User: The target is the exodeoxyribonuclease 7 small subunit from Actinomycetes: MTNAGTDDANADVREFGYERARDELVNVVKMLEQGGLDLDDSLQLWERGEALAQRCEEHLAGARERVEQALSLTDDEDEDDEYEDEDED
The starting nanobody, numbered sequentially, is: QVQLVETGGGLVQPGGSLKLSCAASGSTSSIYIMGWYRQAPGKQRELVATMMGNVVLHSEDSVKGRFTISRDNAKNTVYLQMNSLKPEDTAVYYCNANTYSDPSEEYWGQGTQVTVSS

This is the structural model for those sequences.
């Protein structure tokens, strides 16, 4: 649930590609591990980390699905047509 | 590469205010975190306040409610407004930045002295 108004700090995460979300997530972890943050700000940072992690998962799920589709097409070709890569190996 | 330049430090009486600025130059499009640390005499460097994207983070300690961090993305500049200054805020204040592409890649300014003394 994205808040309208003053709490829209994590809305930008929706636009992140995988690498940016991953890199920012690593920075979130670094800041949390460093410690010494105000409690409310630590919770806000944790919330951003959760948003970044979810964004990474969305990308990984999408990539997994594309790989599975590609492997399904490759498997169909292997099953239907003994194409030449086996003959030439 | 990123270069950070701090300005705005100085001598101020207790209860006074200062505004620090840190301008980034160079490969600034990859900067994700910009903020402020400080090191008081005889102490380790500690976080004061930072911005991670649009998220504002402050140290738990005595800065809460007195210091406000802000940024101007067009100028790649982060500011620290310090109000109600106390002698214990006396320190060298350092600008810090991290990039998206390598979170272990940190950049530090040379520091600006803030002295709170009557």

Expert: All structures and outcomes here are computed predictions, untested by experiment.

User: Do Ser59Asn and Asn98Asp give better predicted affinity than the starting template has?

Expert: No, poorer predicted affinity. Ser59 in CDR2 only grazes target Gly36, Leu37 and Asp38, as Asn98 in CDR3 does target Asn27 and Lys30. The mutant has no reliable pose, and such faint contacts don't explain why.

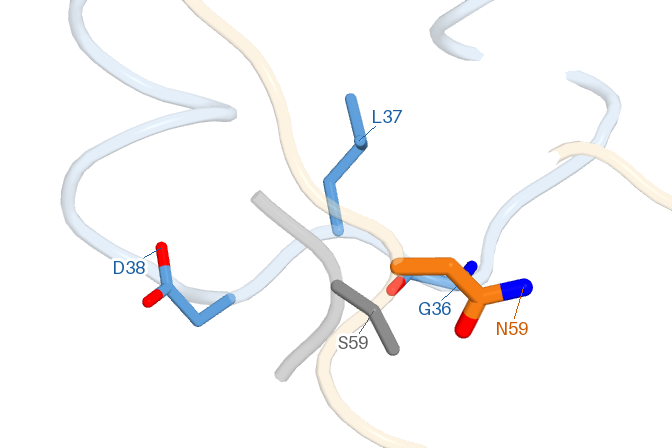
Ser59Asn near target Gly36, Leu37 and Asp38, with the old side chain gray, the new orange and target residues blue. Throughout, dashed lines are the polar contacts of just the one model drawn; only those that persist from model to model count as bonds in the text.

User: Are Leu57His and Pro103Ala an upgrade?

Expert: No, a predicted downgrade, with no dependable pose. Leu57 in CDR2 rests against target Asp41 and Leu45, while Pro103 in CDR3 meets target Val26 and hydrogen-bonds through its backbone to Lys30. A more polar residue at 57 or a looser loop could be responsible.

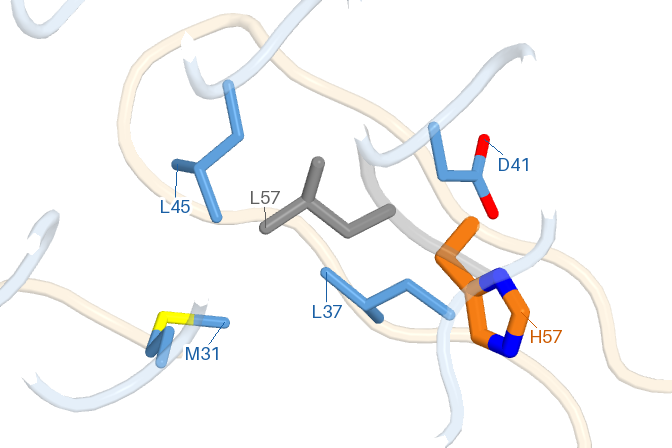
Leu57His near target Asp41 and Leu45.

User: Is the Tyr32Gln, Tyr100Phe mutant a stronger binder?

Expert: No, it's predicted to be weaker, and its placement is uncertain. Tyr32 in CDR1 lies against target Glu24 and Asn27 and hydrogen-bonds to Glu24 and Arg48, whereas Tyr100 in CDR3 merely brushes the target. Losing Tyr32's ring seems the likelier cause, though neither change is isolated.

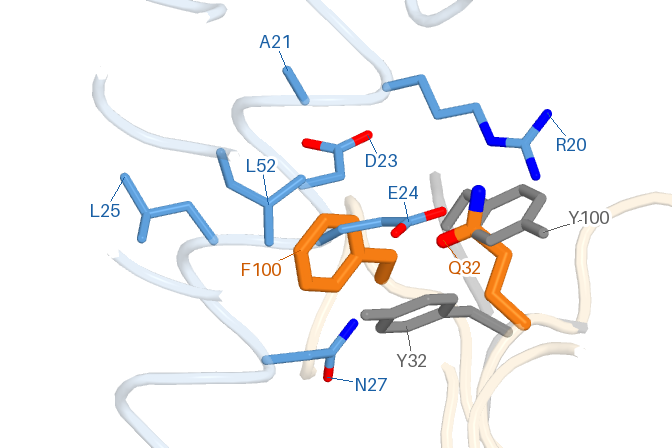
Tyr32Gln and Tyr100Phe, overlaid on the template's pose, near target Asp23, Glu24 and Asn27.

User: Suppose someone swaps in Asn98Thr and Tyr100Asp. Would that be an upgrade for binding?

Expert: No, a predicted downgrade, without a trustworthy pose. Both original residues make only light contact, but Tyr100 sits near target Arg20, Asp23 and Glu24, where the two acids might repel an aspartate.

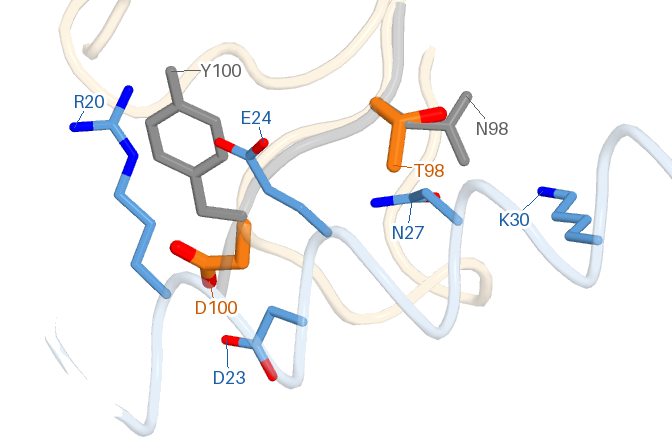
Asn98Thr and Tyr100Asp, overlaid on the template's pose, near target Asp23, Glu24 and Asn27.

User: I'm curious whether His58Thr and Ser101Gly leave the target bound more firmly.

Expert: Yes, more firmly in the prediction, and this becomes the template. Thr58 in CDR2 keeps histidine's hydrogen bonds to target Asp41 but loses its backbone pairing with Asp38. In CDR3, Ser101 only skims target Asp23, while Gly101 bonds to it through the backbone, perhaps because glycine lets the loop approach. Contacts elsewhere shift too, with Tyr32 now bonding to target Asn27 instead of Glu24. Neither change can take sole credit.

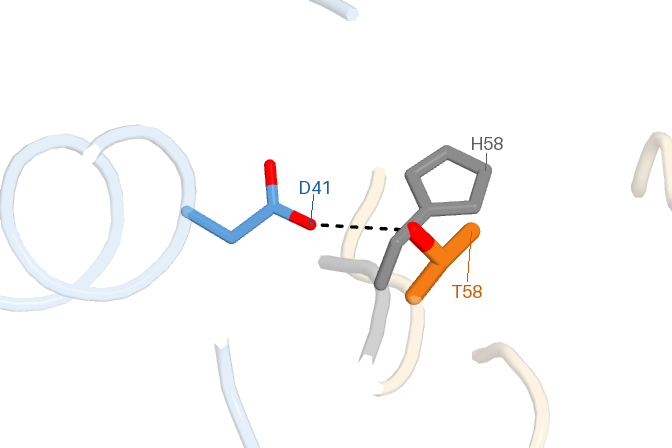
His58Thr beside target Asp41.

User: Does Ile33Leu give better affinity than the template has?

Expert: Yes, better predicted affinity, so it is kept. Ile33 in CDR1 hardly reaches target Asn27 and Met31, whereas leucine settles against Met31. Binder Met52 also gains contact with Met31, and Asn98 bonds to target Asn27. Leucine's branch lies farther out, which may suit that hydrophobic patch.

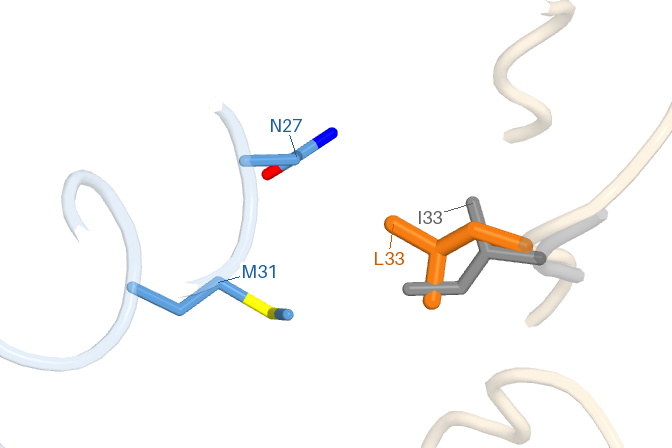
Ile33Leu near target Asn27 and Met31.

User: Are Val55Pro and Gly101Arg an upgrade?

Expert: No, a large predicted downgrade, with no reliable pose. In the template, Val55 in CDR2 leans on target Arg48 and Gly101 bonds to target Asp23. Proline could distort CDR2, and arginine could crowd CDR3 despite its complementary charge.

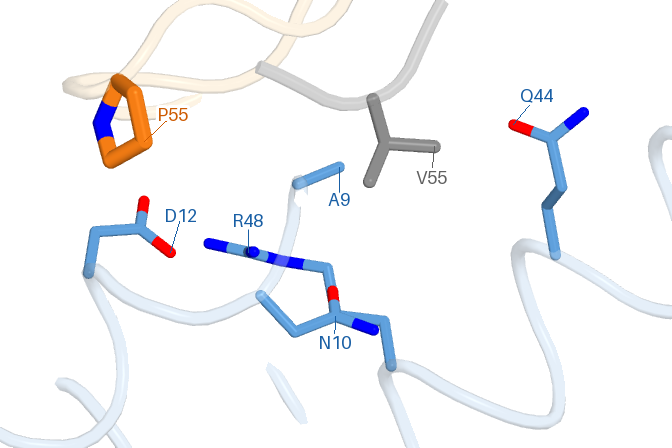
Val55Pro, overlaid on the template's pose, near target Gln44 and Arg48.

User: Is the Ser104Asn mutant a stronger binder?

Expert: No, it's predicted to bind about as well, so serine stays. Both residues touch target Asp23 from CDR3. Asparagine adds a hydrogen bond there, but binder Met52 loses contact with target Met31, possibly offsetting it.

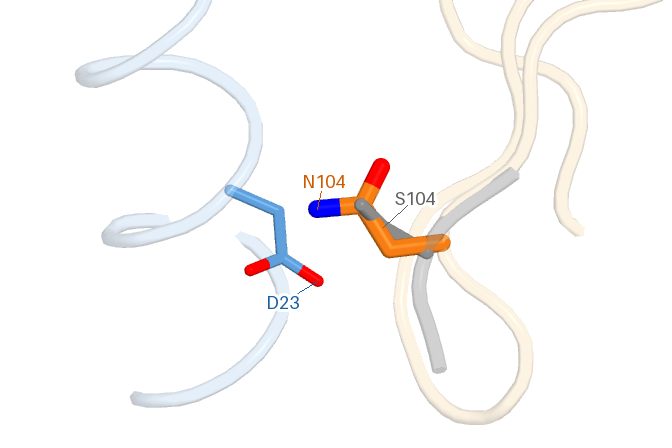
Ser104Asn beside target Asp23.

User: Suppose someone swaps in Leu33Ile and Val55Pro. Would that improve binding?

Expert: No, a large predicted downgrade. Residue 33 moves from target Met31 to Asn27, and binder Met52 and Leu57 lose Met31 too. Proline gives up valine's contact with target Arg48 and finds no steady replacement. Undoing Ile33Leu should cost something, and proline probably adds to the loss.

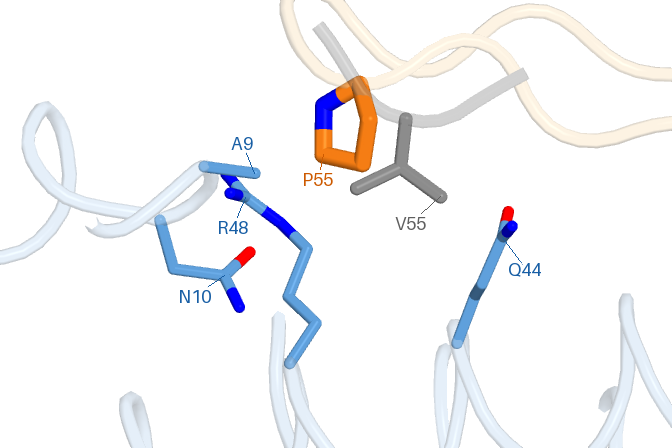
Val55Pro near target Gln44 and Arg48.

User: Do Tyr32Thr and Gly53Ile leave the target bound more firmly?

Expert: No, far less firmly as modelled, and the pose is uncertain. Threonine is probably too short to cover target Glu24 and Asn27 as Tyr32 does. Gly53 in CDR2 just grazes target Asp12 and Arg48, and isoleucine may not fit that turn.

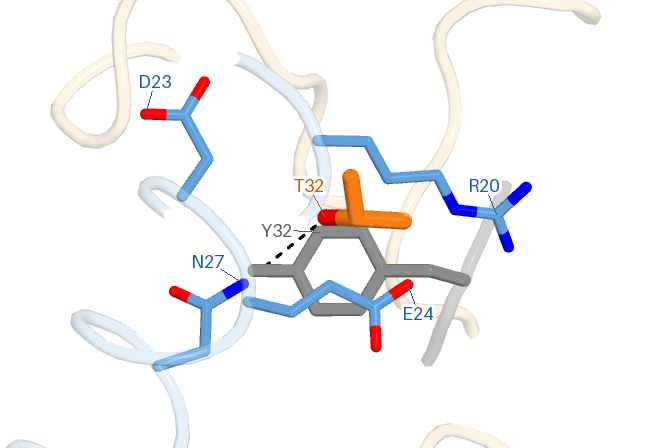
Tyr32Thr near target Glu24 and Asn27.

User: Do Leu33Gln and Met52Phe give better affinity than the template has?

Expert: Yes, better predicted affinity, and both are carried forward. Gln33 trades leucine's contact with target Met31 for a hydrogen bond to Asn27, while binder Asn98 loses its own. Phe52 in CDR2 keeps methionine's contacts with target Glu24, Val28, Met31 and Arg48 and adds Asn27 and Leu45, so the ring plausibly fills this partly hydrophobic surface better. Framework Tyr37 also regains a bond to target Gln34. The two changes' contributions can't be separated.

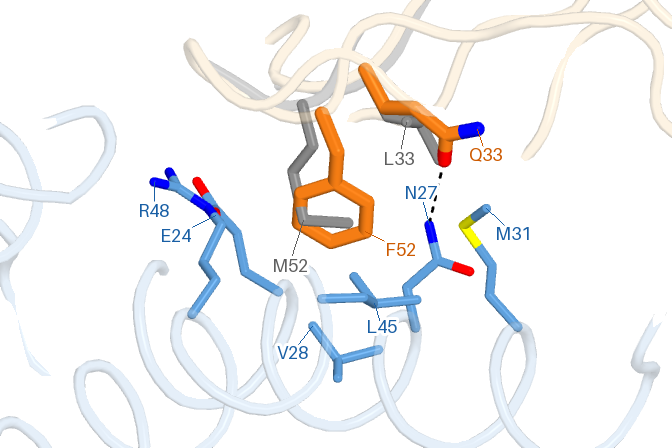
Leu33Gln and Met52Phe near target Asn27, Val28, Met31 and Leu45.

User: Are Leu57Met and Tyr100Met an upgrade?

Expert: No, a large predicted downgrade, with no dependable pose. Leu57 sits against target Asp41 and Leu45, and Tyr100 now lies on target Arg20 and Asp23. Flexible methionines may reproduce those shapes poorly.

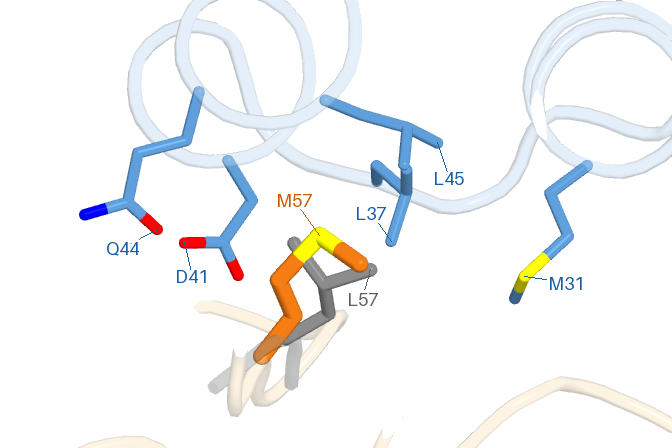
Leu57Met near target Asp41 and Leu45.

User: Is the Gly101Thr mutant a stronger binder?

Expert: No, it's predicted to be much weaker. The backbone bond to target Asp23 disappears, as does binder Tyr100's contact with it. Serine also lacks that bond, which suggests a side chain here keeps the loop from settling close.

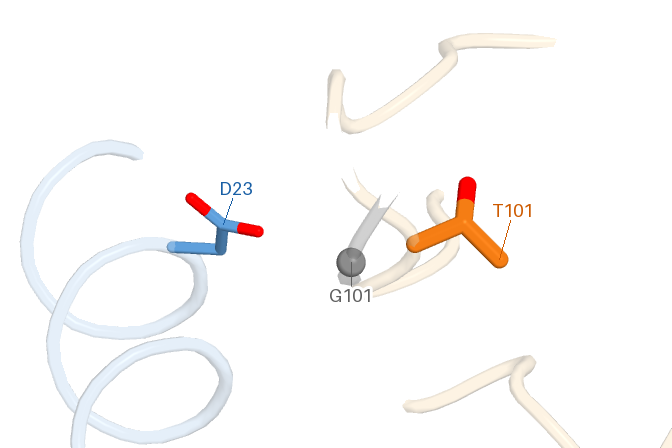
Gly101Thr beside target Asp23.

User: Suppose someone swaps in Gly53Leu and Tyr100Phe. Would that be an upgrade?

Expert: No, a large predicted downgrade, without a trustworthy pose. Leucine adds bulk near target Asp12 and Arg48, and phenylalanine removes a hydroxyl near target Arg20 and Asp23. Either could be unwelcome in such charged surroundings.

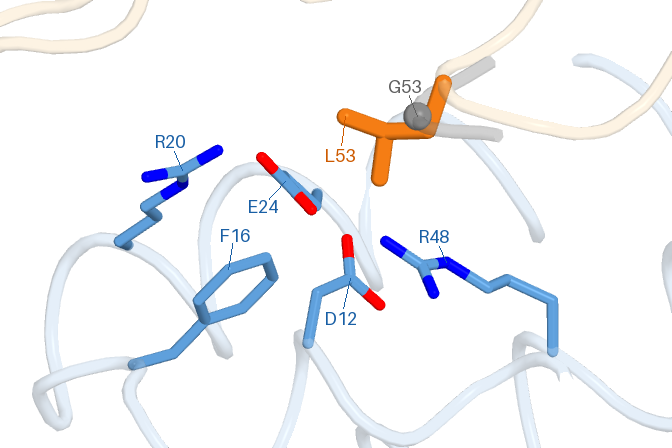
Gly53Leu near target Asp12 and Arg48.

User: I'm curious whether Phe52Arg leaves the target bound more firmly.

Expert: No, far less firmly in the prediction, and no reliable pose emerges. Arginine would bring a positive charge to target Val28, Met31 and Leu45, beside the positive Arg48. Methionine and phenylalanine both fit, so the site seems to want a large nonpolar residue.

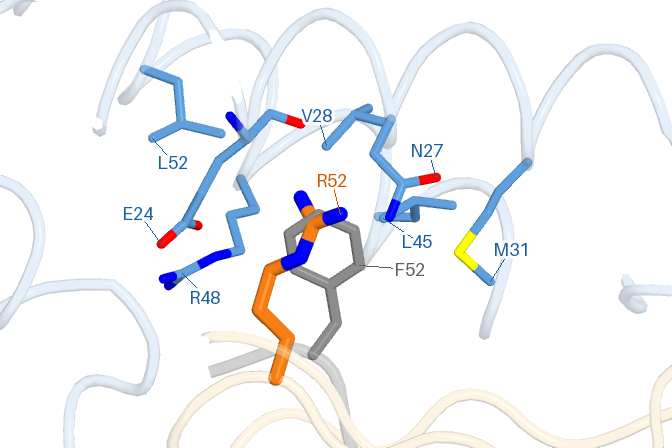
Phe52Arg, overlaid on the template's pose, near target Val28, Met31, Leu45 and Arg48.

User: Does Val55Ser give better affinity than the template has?

Expert: No, much poorer predicted affinity. Val55 now only brushes target Ala9, Asn10, Gln44 and Arg48, yet with serine the binder shifts, leaving that residue faintly touching target Asp41. Contacts alone don't explain so large a loss; valine may help shape CDR2.

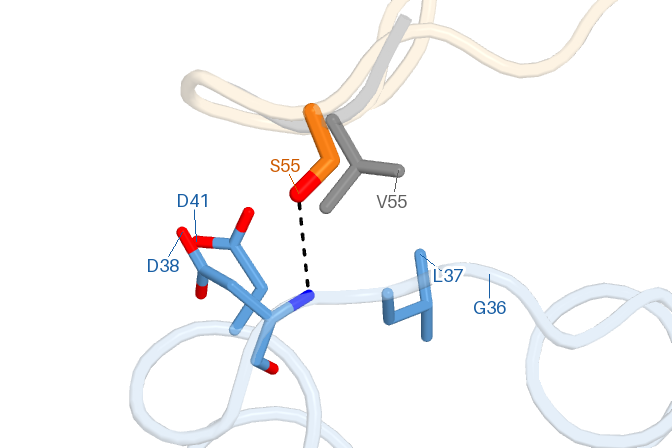
Val55Ser, with the old binder overlaid on the new pose, near target Asp38 and Asp41.

User: Are Leu57Phe and Ser104Lys an upgrade?

Expert: No, a predicted downgrade. Phe57 adds target Gln44 to leucine's contacts, and Lys104 reaches target Val26 as well as Asp23. Despite further gains elsewhere, binder Phe52 loses target Glu24 and Leu45, and Asn54 loses target Ala9. The added bulk may push Phe52 off its best fit.

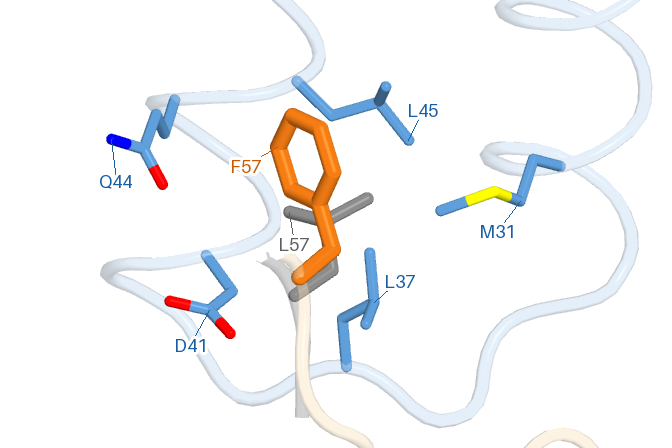
Leu57Phe near target Asp41, Gln44 and Leu45.

User: Which design is best overall, and what does this target want?

Expert: The best carries Ile33Gln, Met52Phe, His58Thr and Ser101Gly. It is predicted to bind far better than the start, with a confidently modelled interface: QVQLVETGGGLVQPGGSLKLSCAASGSTSSIYQMGWYRQAPGKQRELVATMFGNVVLTSEDSVKGRFTISRDNAKNTVYLQMNSLKPEDTAVYYCNANTYGDPSEEYWGQGTQVTVSS

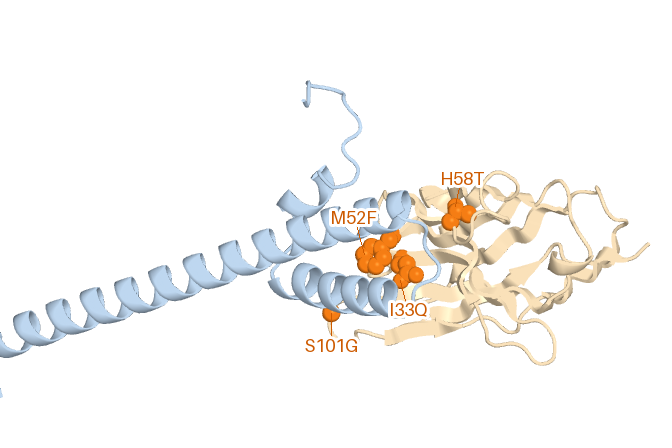
The final complex, with the target pale blue, the binder pale orange and the changed side chains as orange spheres.

The predictions favor a large nonpolar residue at binder position 52, over target Val28, Met31 and Leu45, with Leu57 alongside. They favor Tyr32 and Gln33 bonding to target Asn27, though leucine at 33 also serves by reaching Met31. Gly101 brings its backbone to target Asp23, flanked by Tyr100 and serine or asparagine at 104. At the other end, Thr58's backbone bonds to target Asp41, and the framework contributes Tyr37 to target Gln34, Glu60's backbone to Gly36, and Lys64 salt bridges to Asp38 and Asp41.

The clearest things to avoid are arginine at 52, serine at 55 and threonine at 101. Proline at 55, bulk at 53 and replacements for Tyr32, Leu57 or Tyr100 also look unfavorable, though each appears only alongside another change. Extra contacts alone don't ensure better predicted binding, especially when existing ones are lost.